Tuning an antibody against a protein-disulfide reductase

The starting design is an antibody Fv that sits across a helical face of an animal protein-disulfide reductase. Both the structures and the effects described here come from computer prediction, and none is measured.

Target: MVVELIKGKKFLTQKGEQIAAEKVLKDHKIICFYFSAHWCPPCRGFTPVLKDFYQEVGNEGDIAIIFVSSDRDEEQCKSYFNEHGDYLCLPYAERALKQKLSEKFEVKGIPTLVVCRSDGKLVTKQGRAEVMSKEPRALKREWLS

Starting design: VH: EVQLVESGGGLVQPKGSLKLSCAASGFKFDIFDMNWVRQAPGKGLEWVARIQNKKFNYVTYYADSVKDRFTISRDDSQSMLYLQMNNLKTEDTAMYYCVRHIKRYWGQGTSVTVSS VL: DIQMTQSPASLSASVGETVTITCRASGNILVLVAWFQQKQGKSPQLLVYNAKTLRDGVPSRFSGSGSGTQYSLKINSLQPEDFGSYYCQHYYTTPYTFGGGTKLEIK

Structure prediction before any mutation:
């Protein structure tokens, strides 16, 4: 279960503040893992769309997004994260957790958006395609159903 | 139901001032960025200004045509968006729309006429 | 600043025809483009965003396409209610400029 993988971990806000994974799970109904890197051209095309989605329905209290970087170093990760929406980032040092999440969800390429409920139930591995093609509020309702 | 109701428009002389308001209801106003868009009579749409929500520190952005003359502001406790318009010019004559976020919800507009 | 060049400025067509309106951005806007319909005396209404996503309630005869700097709105099998003005807008970076508009009139 993804909940067990992230237990005891912390995520970073855009301001660099740490938030415990347990608090994120408590405060949100949907937890998304966004696998991405700045060196990846399709990622640079999708990140702005995900930001738009999140601005429409994001932190209404239901959805958290955690950027999981495949950038080559921490500086590139932080620089790229500045271009993202007002959501969370897995600290770059968590390379082992990034690998475990990639393996658990069988992430074969980037960009990938994996959508889970806060209890750990997988909703979809096709979150990128859904965000690209569906109305944000309708998609949020689908993810919650 | 999301509602945006603009007010405060009217006739004003060049170099005058006017303050527009937008009353929001039916949603949590404080978590949305807000915009003003205008349309001169018989003309197209022009984005005017944007103010981000508190989470983004209320950062503001302006079109060059209004920069230093217009001020966008908000009062989250009253669910109100404002546009203070100073040193008005005849080219500011337009219908002014309040827009939630960027594009999805528009008010019906308030008319501003700048004429001597 | 990124400018949106919309064409044509006006278009006459008959009910049942298919029309295409185009917008060219002066720089890459990464699919962050919306299309609006405005009927006489009314506020603009969002039809399509992120280049090709239809807003809920918009008929499937509307479709958006494009990438990079070139974007289009296509209306298949025009209906009487489709006549009016159409605008594109990018929202990649401020200023969020609009195209000049297209007035779609009945032939």

Antibody residues carry H: for the heavy chain or L: for the light, with sequential numbering along each chain. Residues without a prefix belong to the target.

In CDR-H3, H:K103 forms a salt bridge with D52, H:R104 bridges to D52 and E56, and H:H101 rests against Q55. H:K55 in CDR-H2 pairs with D86. The light chain covers P48 and V49 and runs along M132 to P136. Each trial mutates the best design so far, called the template, and is compared with it.

What happens with H:F56P, L:L30I and L:N50F together? H:F56 in CDR-H2 has no steady target contact, L:L30 in CDR-L1 grazes R44 and G45, and L:N50 in CDR-L2 packs against V49.

Prediction: The modelled interface deteriorates, and the template stays. The variant cannot be placed on the target with confidence, so the contacts do not say which mutation is responsible.

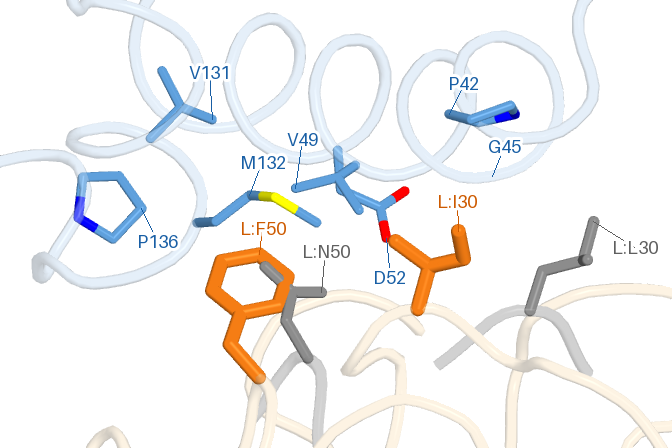
L:N50F and L:L30I near G45, V49 and M132, with old side chains gray, new ones orange and target residues blue. In every panel, a dashed line is a polar contact in that particular model; the text goes by what most predictions agree on, which may be fewer bonds.

What does H:H101N do? This CDR-H3 histidine lies against Q55.

Prediction: The modelled interface improves greatly, and this becomes the template. The asparagine hydrogen-bonds to both D52 and Q55, while H:F56 gains packing against K51. A compact amide, able to donate and accept hydrogen bonds, probably fits these neighbours on the helix better than a ring does.

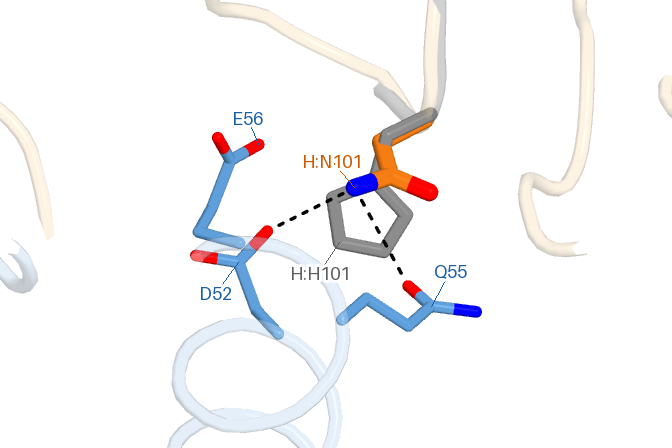
H:H101N with D52, Q55 and E56, the old binder laid onto the new pose.

How does L:R55E fare? The arginine, in CDR-L2, only brushes E135.

Prediction: It is predicted to be deleterious and is dropped. The glutamate makes no steady target contact, and H:R104 loses its salt bridges to D52 and E135 and its packing on E56. Reversing a charge near this acidic patch may disturb how H:R104 is held.

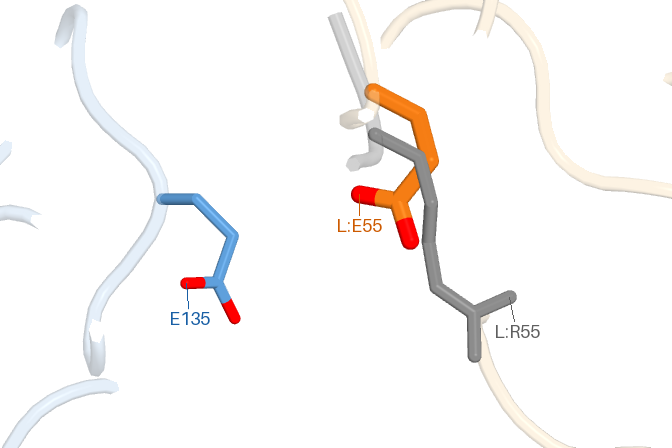
L:R55E and the target's E135.

What comes of pairing L:Y49H with L:T53A? The framework tyrosine packs against E135 and hydrogen-bonds to it. The CDR-L2 threonine hydrogen-bonds to the M132 backbone and touches S133 and K134.

Prediction: Predicted affinity increases, and both mutations join the template. L:H49 keeps the bond to E135, L:A53 touches just S133, and L:N50 takes over the bond to M132, although L:D56 loses a backbone hydrogen bond to E135. Smaller side chains may let this stretch settle more comfortably, but their separate shares are unknown.

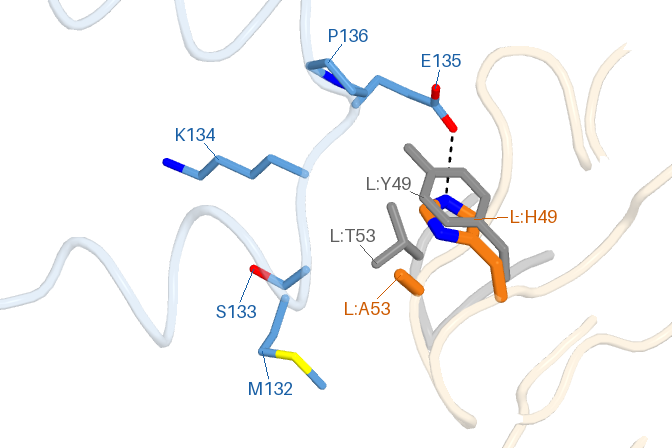
L:Y49H and L:T53A beside M132 to P136.

How does CDR-H3 respond to H:N101Y with H:R104K? The asparagine bonds to D52 and Q55. The arginine forms salt bridges with D52, E56 and E135 and packs against P136.

Prediction: The modelled interface deteriorates sharply, so neither is kept. Tyrosine leans on D52 without the hydrogen bonds, and lysine bridges only to E135. L:H49 also loses its bond to E135, and H:R50 ends up near the like-charged K51. A single amine probably cannot span three acids as arginine's broad guanidinium group does, though the tyrosine may matter as much.

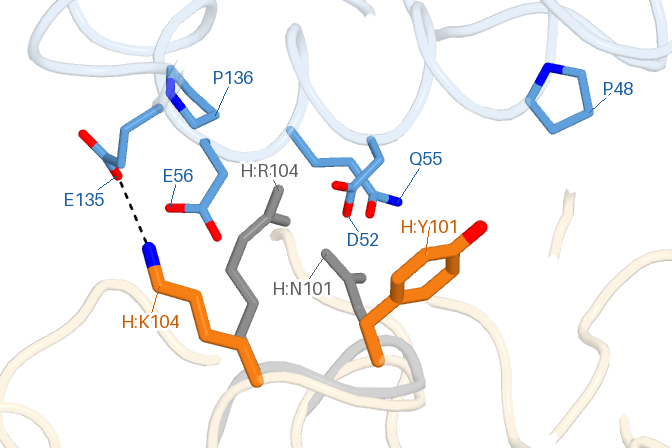
H:N101Y and H:R104K among D52, Q55, E56 and E135.

What about H:F56Y, H:N101H and L:A53T? H:F56 now packs against Q14, K51, G85 and D86, H:N101 bonds to D52 and Q55, and L:A53 touches S133.

Prediction: Predicted affinity decreases steeply, and the template is unchanged. No reliable pose emerges. Undoing the beneficial asparagine at H:101 is a likely cause, which leaves the tyrosine's own effect open.

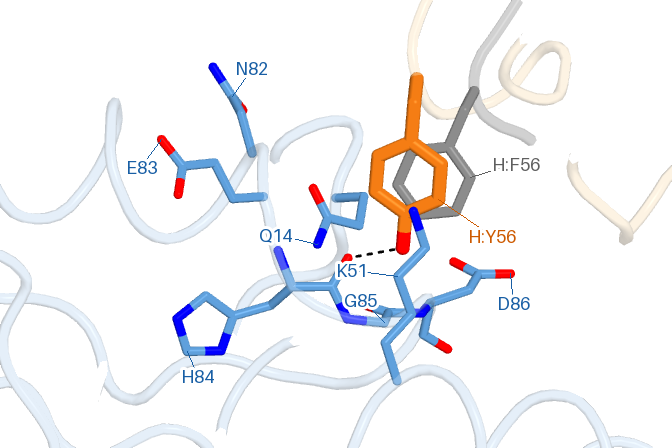
H:F56Y near Q14, K51 and N82 to D86.

Does L:L54K make a difference? This CDR-L2 leucine has only marginal contact with E135.

Prediction: The mutation is predicted to be neutral and is not carried forward. Lysine stays just as peripheral, apparently too far away for its charge to pair with E135.

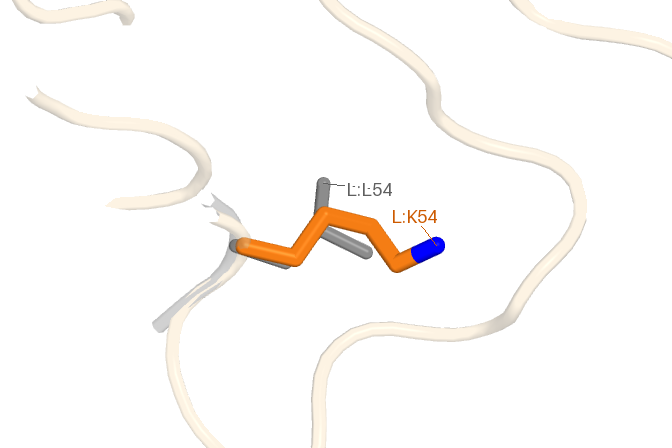
L:L54K, with no target residue close enough to be drawn.

What follows from H:R100Y, H:N101G and L:D56K? In CDR-H3, H:R100 forms a salt bridge with E56 and H:N101 bonds to D52 and Q55. In CDR-L2, L:D56 lies against E135 despite their shared negative charge.

Prediction: The combination is predicted to be strongly deleterious and is set aside. The binder has no dependable placement. Removing two polar anchors from CDR-H3 could explain that, masking whatever the charge reversal at L:56 does.

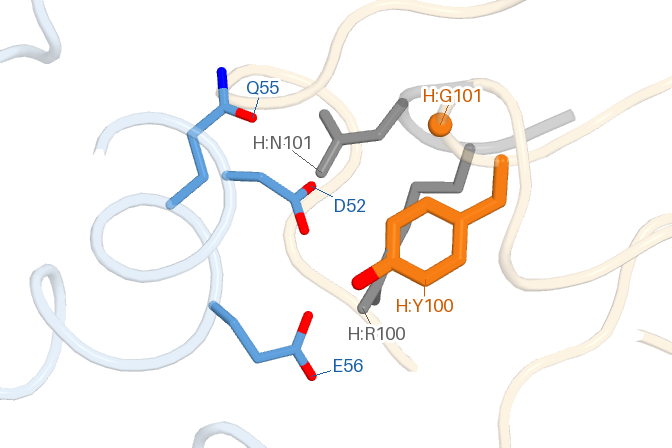
H:R100Y and H:N101G with D52, Q55 and E56.

What does L:L30I do alone? In the current template, the leucine packs against P41, R44 and G45.

Prediction: Predicted affinity decreases, and leucine stays. Isoleucine retains only the G45 contact. The two are equal in size, but isoleucine branches closer to the backbone and probably cannot spread over this end of the helix in the same way.

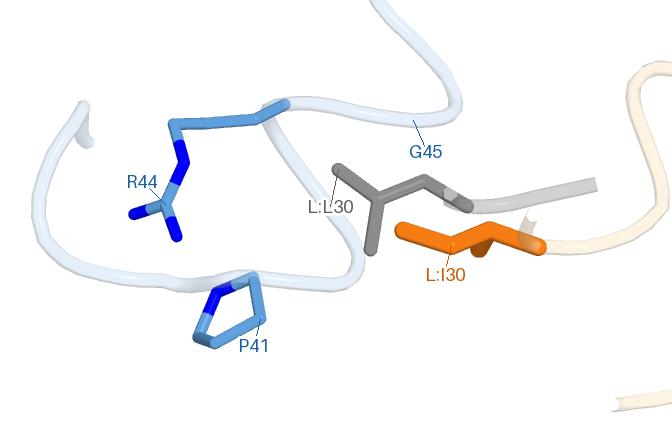
L:L30I next to P41, R44 and G45.

How do H:F56D, H:N101H and L:L32F work together? H:F56 lies among Q14, K51, G85 and D86, H:N101 bonds to D52 and Q55, and L:L32 in CDR-L1 covers G45 and P48.

Prediction: The modelled interface deteriorates severely, and all three are discarded. With the pose uncertain, the reasons are guesses. The asparagine's bonds are given up again, aspartate could repel D86, and phenylalanine could crowd the helix.

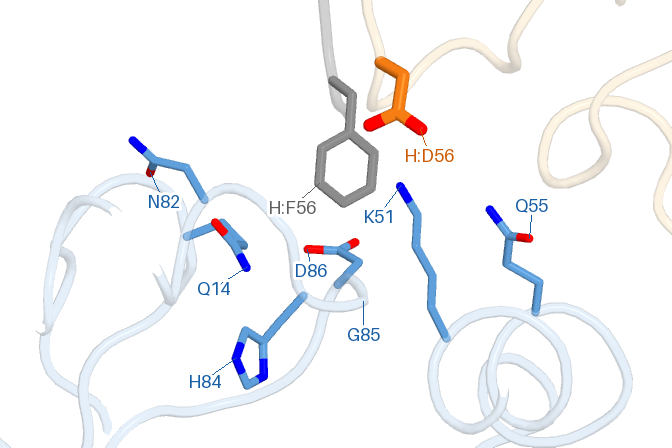
H:F56D near Q14, K51, G85 and D86.

What is the effect of H:N57Y with H:R104W? H:N57 in CDR-H2 has no lasting target contact, while H:R104 links D52, E56 and E135 and touches P136.

Prediction: Predicted affinity decreases greatly, leaving the template as it is. The tyrosine still finds no partner. Tryptophan hydrogen-bonds to D52 and packs against D52, E135 and P136, but the salt bridges are gone, as are the bonds from L:H49 to E135 and L:N50 to M132. Bulk seems a poor substitute for positive charge among these acids, although the tryptophan is not tested alone.

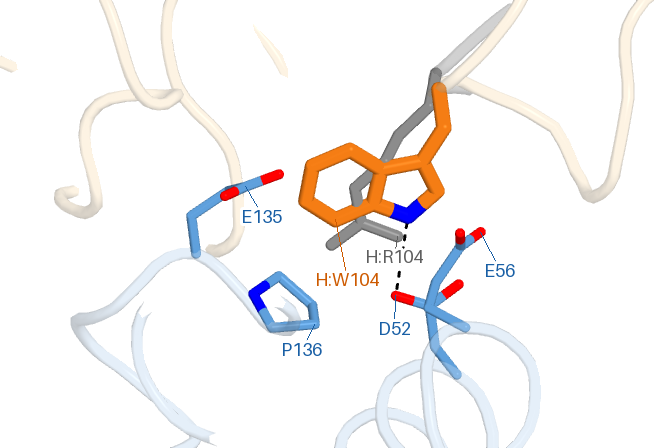
H:R104W among D52, E56, E135 and P136.

Where do H:D33V, L:L32M and L:D56N lead? H:D33 in CDR-H1 barely reaches K51 and Q55, L:L32 packs against G45 and P48, and L:D56 sits against E135.

Prediction: The set is predicted to be highly deleterious and is not kept. Valine has no steady contact, methionine keeps P48 but loses G45, and L:N56 still touches E135. H:N101 trades its D52 bond for one to E56, H:F56 leaves K51 and G85, and H:R100 comes near the like-charged R137. These scattered changes suggest that the whole binder shifts.

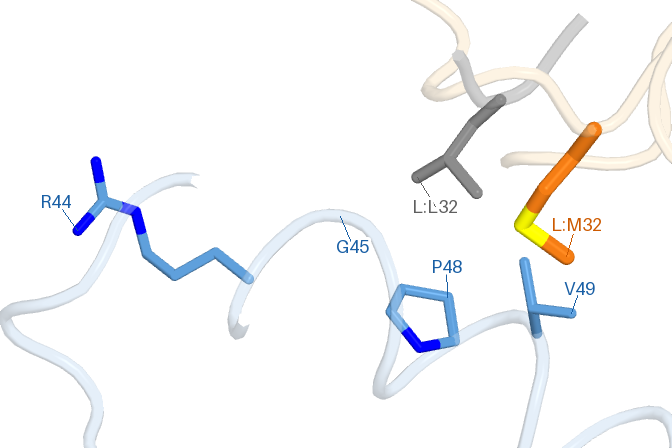
L:L32M beside R44, G45, P48 and V49.

What happens with H:K28N, H:N101Q and L:A53I? H:K28 in CDR-H1 grazes N59, H:N101 bonds to D52 and Q55, and L:A53 rests on S133.

Prediction: The modelled interface deteriorates markedly, and the template stands. No trustworthy pose is found. Glutamine keeps the amide but may be too long for the same two bonds, and isoleucine may crowd S133. Neither idea is tested separately.

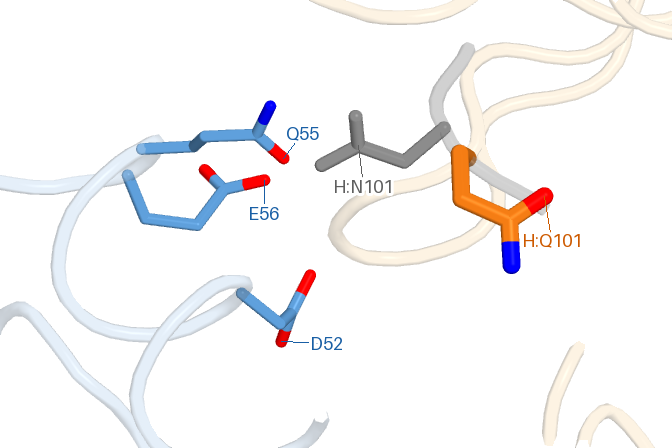
H:N101Q with D52, Q55 and E56, the variant laid onto the earlier design's pose.

How do H:I31H, L:N50I and L:R55K fare? H:I31 in CDR-H1 packs against N59. L:N50 touches V49 and M132 and bonds to the M132 backbone, while L:R55 is at the fringe of E135.

Prediction: Predicted affinity decreases by a wide margin, so none is retained. The complex cannot be modelled confidently. Isoleucine cannot make asparagine's side-chain hydrogen bond, but the cause could lie with any of the three.

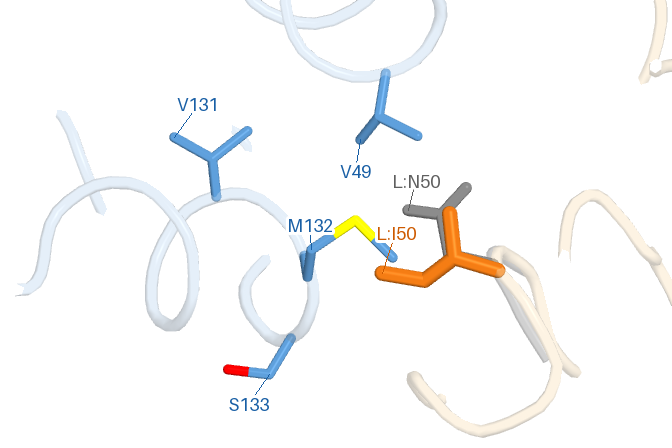
L:N50I near V49 and V131 to S133, the variant laid onto the earlier design's pose.

What do H:D33E, H:F56Y and L:L54N do together? H:D33 makes only glancing contact with K51 and Q55, H:F56 packs against Q14, K51, G85 and D86, and L:L54 skims E135.

Prediction: The modelled interface improves, and all three enter the template. Glutamate, one carbon longer than aspartate, forms a salt bridge with K51 and a hydrogen bond with Q55. Tyrosine keeps the K51 packing and adds a bond to the backbone of the target's H84. L:N54 remains peripheral, and L:N50 loses its M132 bond. The new heavy-chain bonds are the likeliest explanation, though no mutation is isolated. H:F56Y also appeared with H:N101H and L:A53T, which suggests that those partners caused that earlier decline.

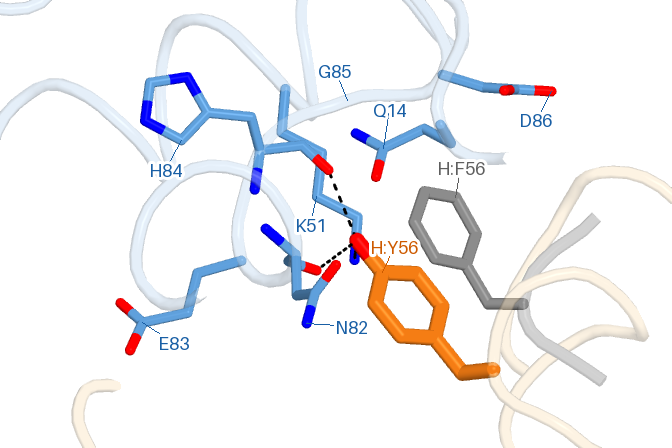
H:F56Y with K51, H84 and neighbouring target residues.

What about H:K55D with L:N54Q? The lysine packs against Q14 and D86, and the asparagine scarcely contacts E135.

Prediction: The pair is predicted to be deleterious and is left out. Aspartate sets a negative charge against D86 and no longer reaches Q14, while glutamine stays peripheral. H:Y56 gains a bond to the D86 backbone, but H:R50 moves close to K51. Repulsion between like charges plausibly outweighs the added bond.

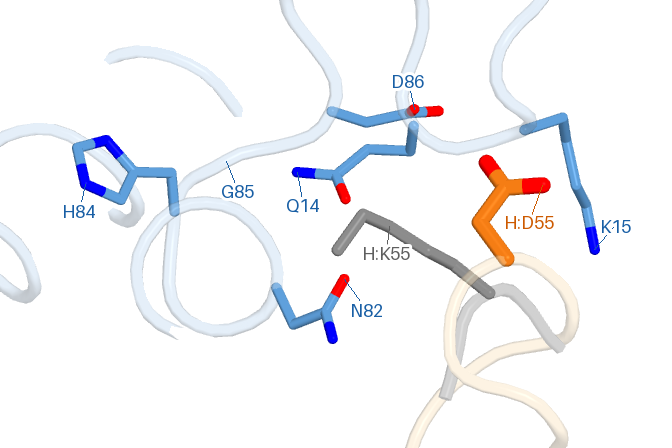
H:K55D near Q14, K15 and D86.

What comes of H:F32P with L:L32D? The CDR-H1 phenylalanine packs against Q55, and the CDR-L1 leucine against G45 and P48.

Prediction: The modelled interface deteriorates drastically, and the template is retained. There is no credible pose to inspect. Proline may distort CDR-H1, and aspartate would put a charge on a surface with no side chain to pair with it.

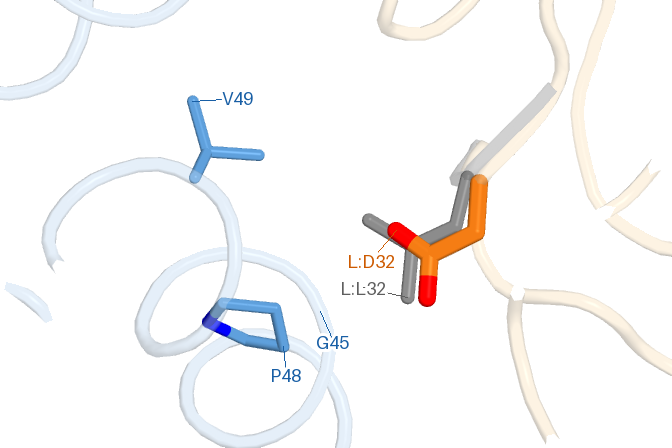
L:L32D beside G45, P48 and V49, the variant laid onto the earlier design's pose.

The best design overall carries H:D33E, H:F56Y, H:H101N, L:Y49H, L:T53A and L:L54N. Its interface is modelled with confidence, and its predicted affinity is far above that of the start.

Final design: VH: EVQLVESGGGLVQPKGSLKLSCAASGFKFDIFEMNWVRQAPGKGLEWVARIQNKKYNYVTYYADSVKDRFTISRDDSQSMLYLQMNNLKTEDTAMYYCVRNIKRYWGQGTSVTVSS VL: DIQMTQSPASLSASVGETVTITCRASGNILVLVAWFQQKQGKSPQLLVHNAKANRDGVPSRFSGSGSGTQYSLKINSLQPEDFGSYYCQHYYTTPYTFGGGTKLEIK

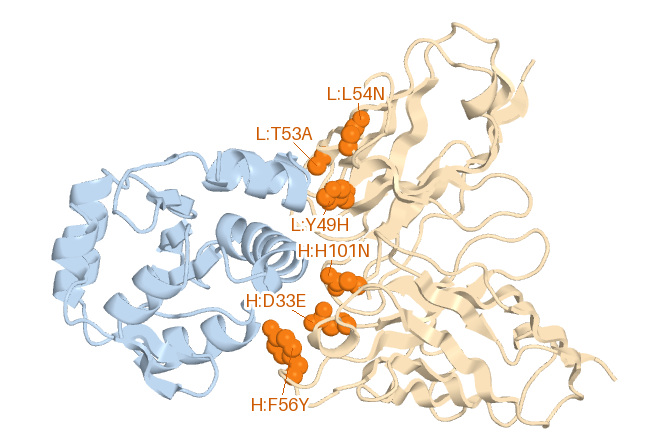
The whole final complex, with the target pale blue, the binder pale orange and side chains that differ from the start as orange spheres.

Against this target, the predictions favor a positively charged CDR-H3 facing the acids D52, E56 and E135, supplied by H:R100, H:K103 and H:R104. They favor a short amide at H:101, bonding to D52 and Q55. That asparagine is the one gain traced to a single mutation, and every combination that replaces it fares much worse.

Around this core, the favored design has an acid at H:33 long enough to reach K51, a tyrosine at H:56 bonding to the H84 backbone, and a lysine at H:55 beside D86. Leucines at L:30 and L:32 cover R44, G45 and P48. Histidine at L:49 and alanine at L:53, favored as a pair, meet E135 and S133, while L:54 appears to matter little.

The predictions argue against isoleucine at L:30 and glutamate at L:55, each tested alone. With less certainty, since these come in combinations, they also argue against acids facing D86 or the G45 and P48 surface, and against giving up the arginine at H:104.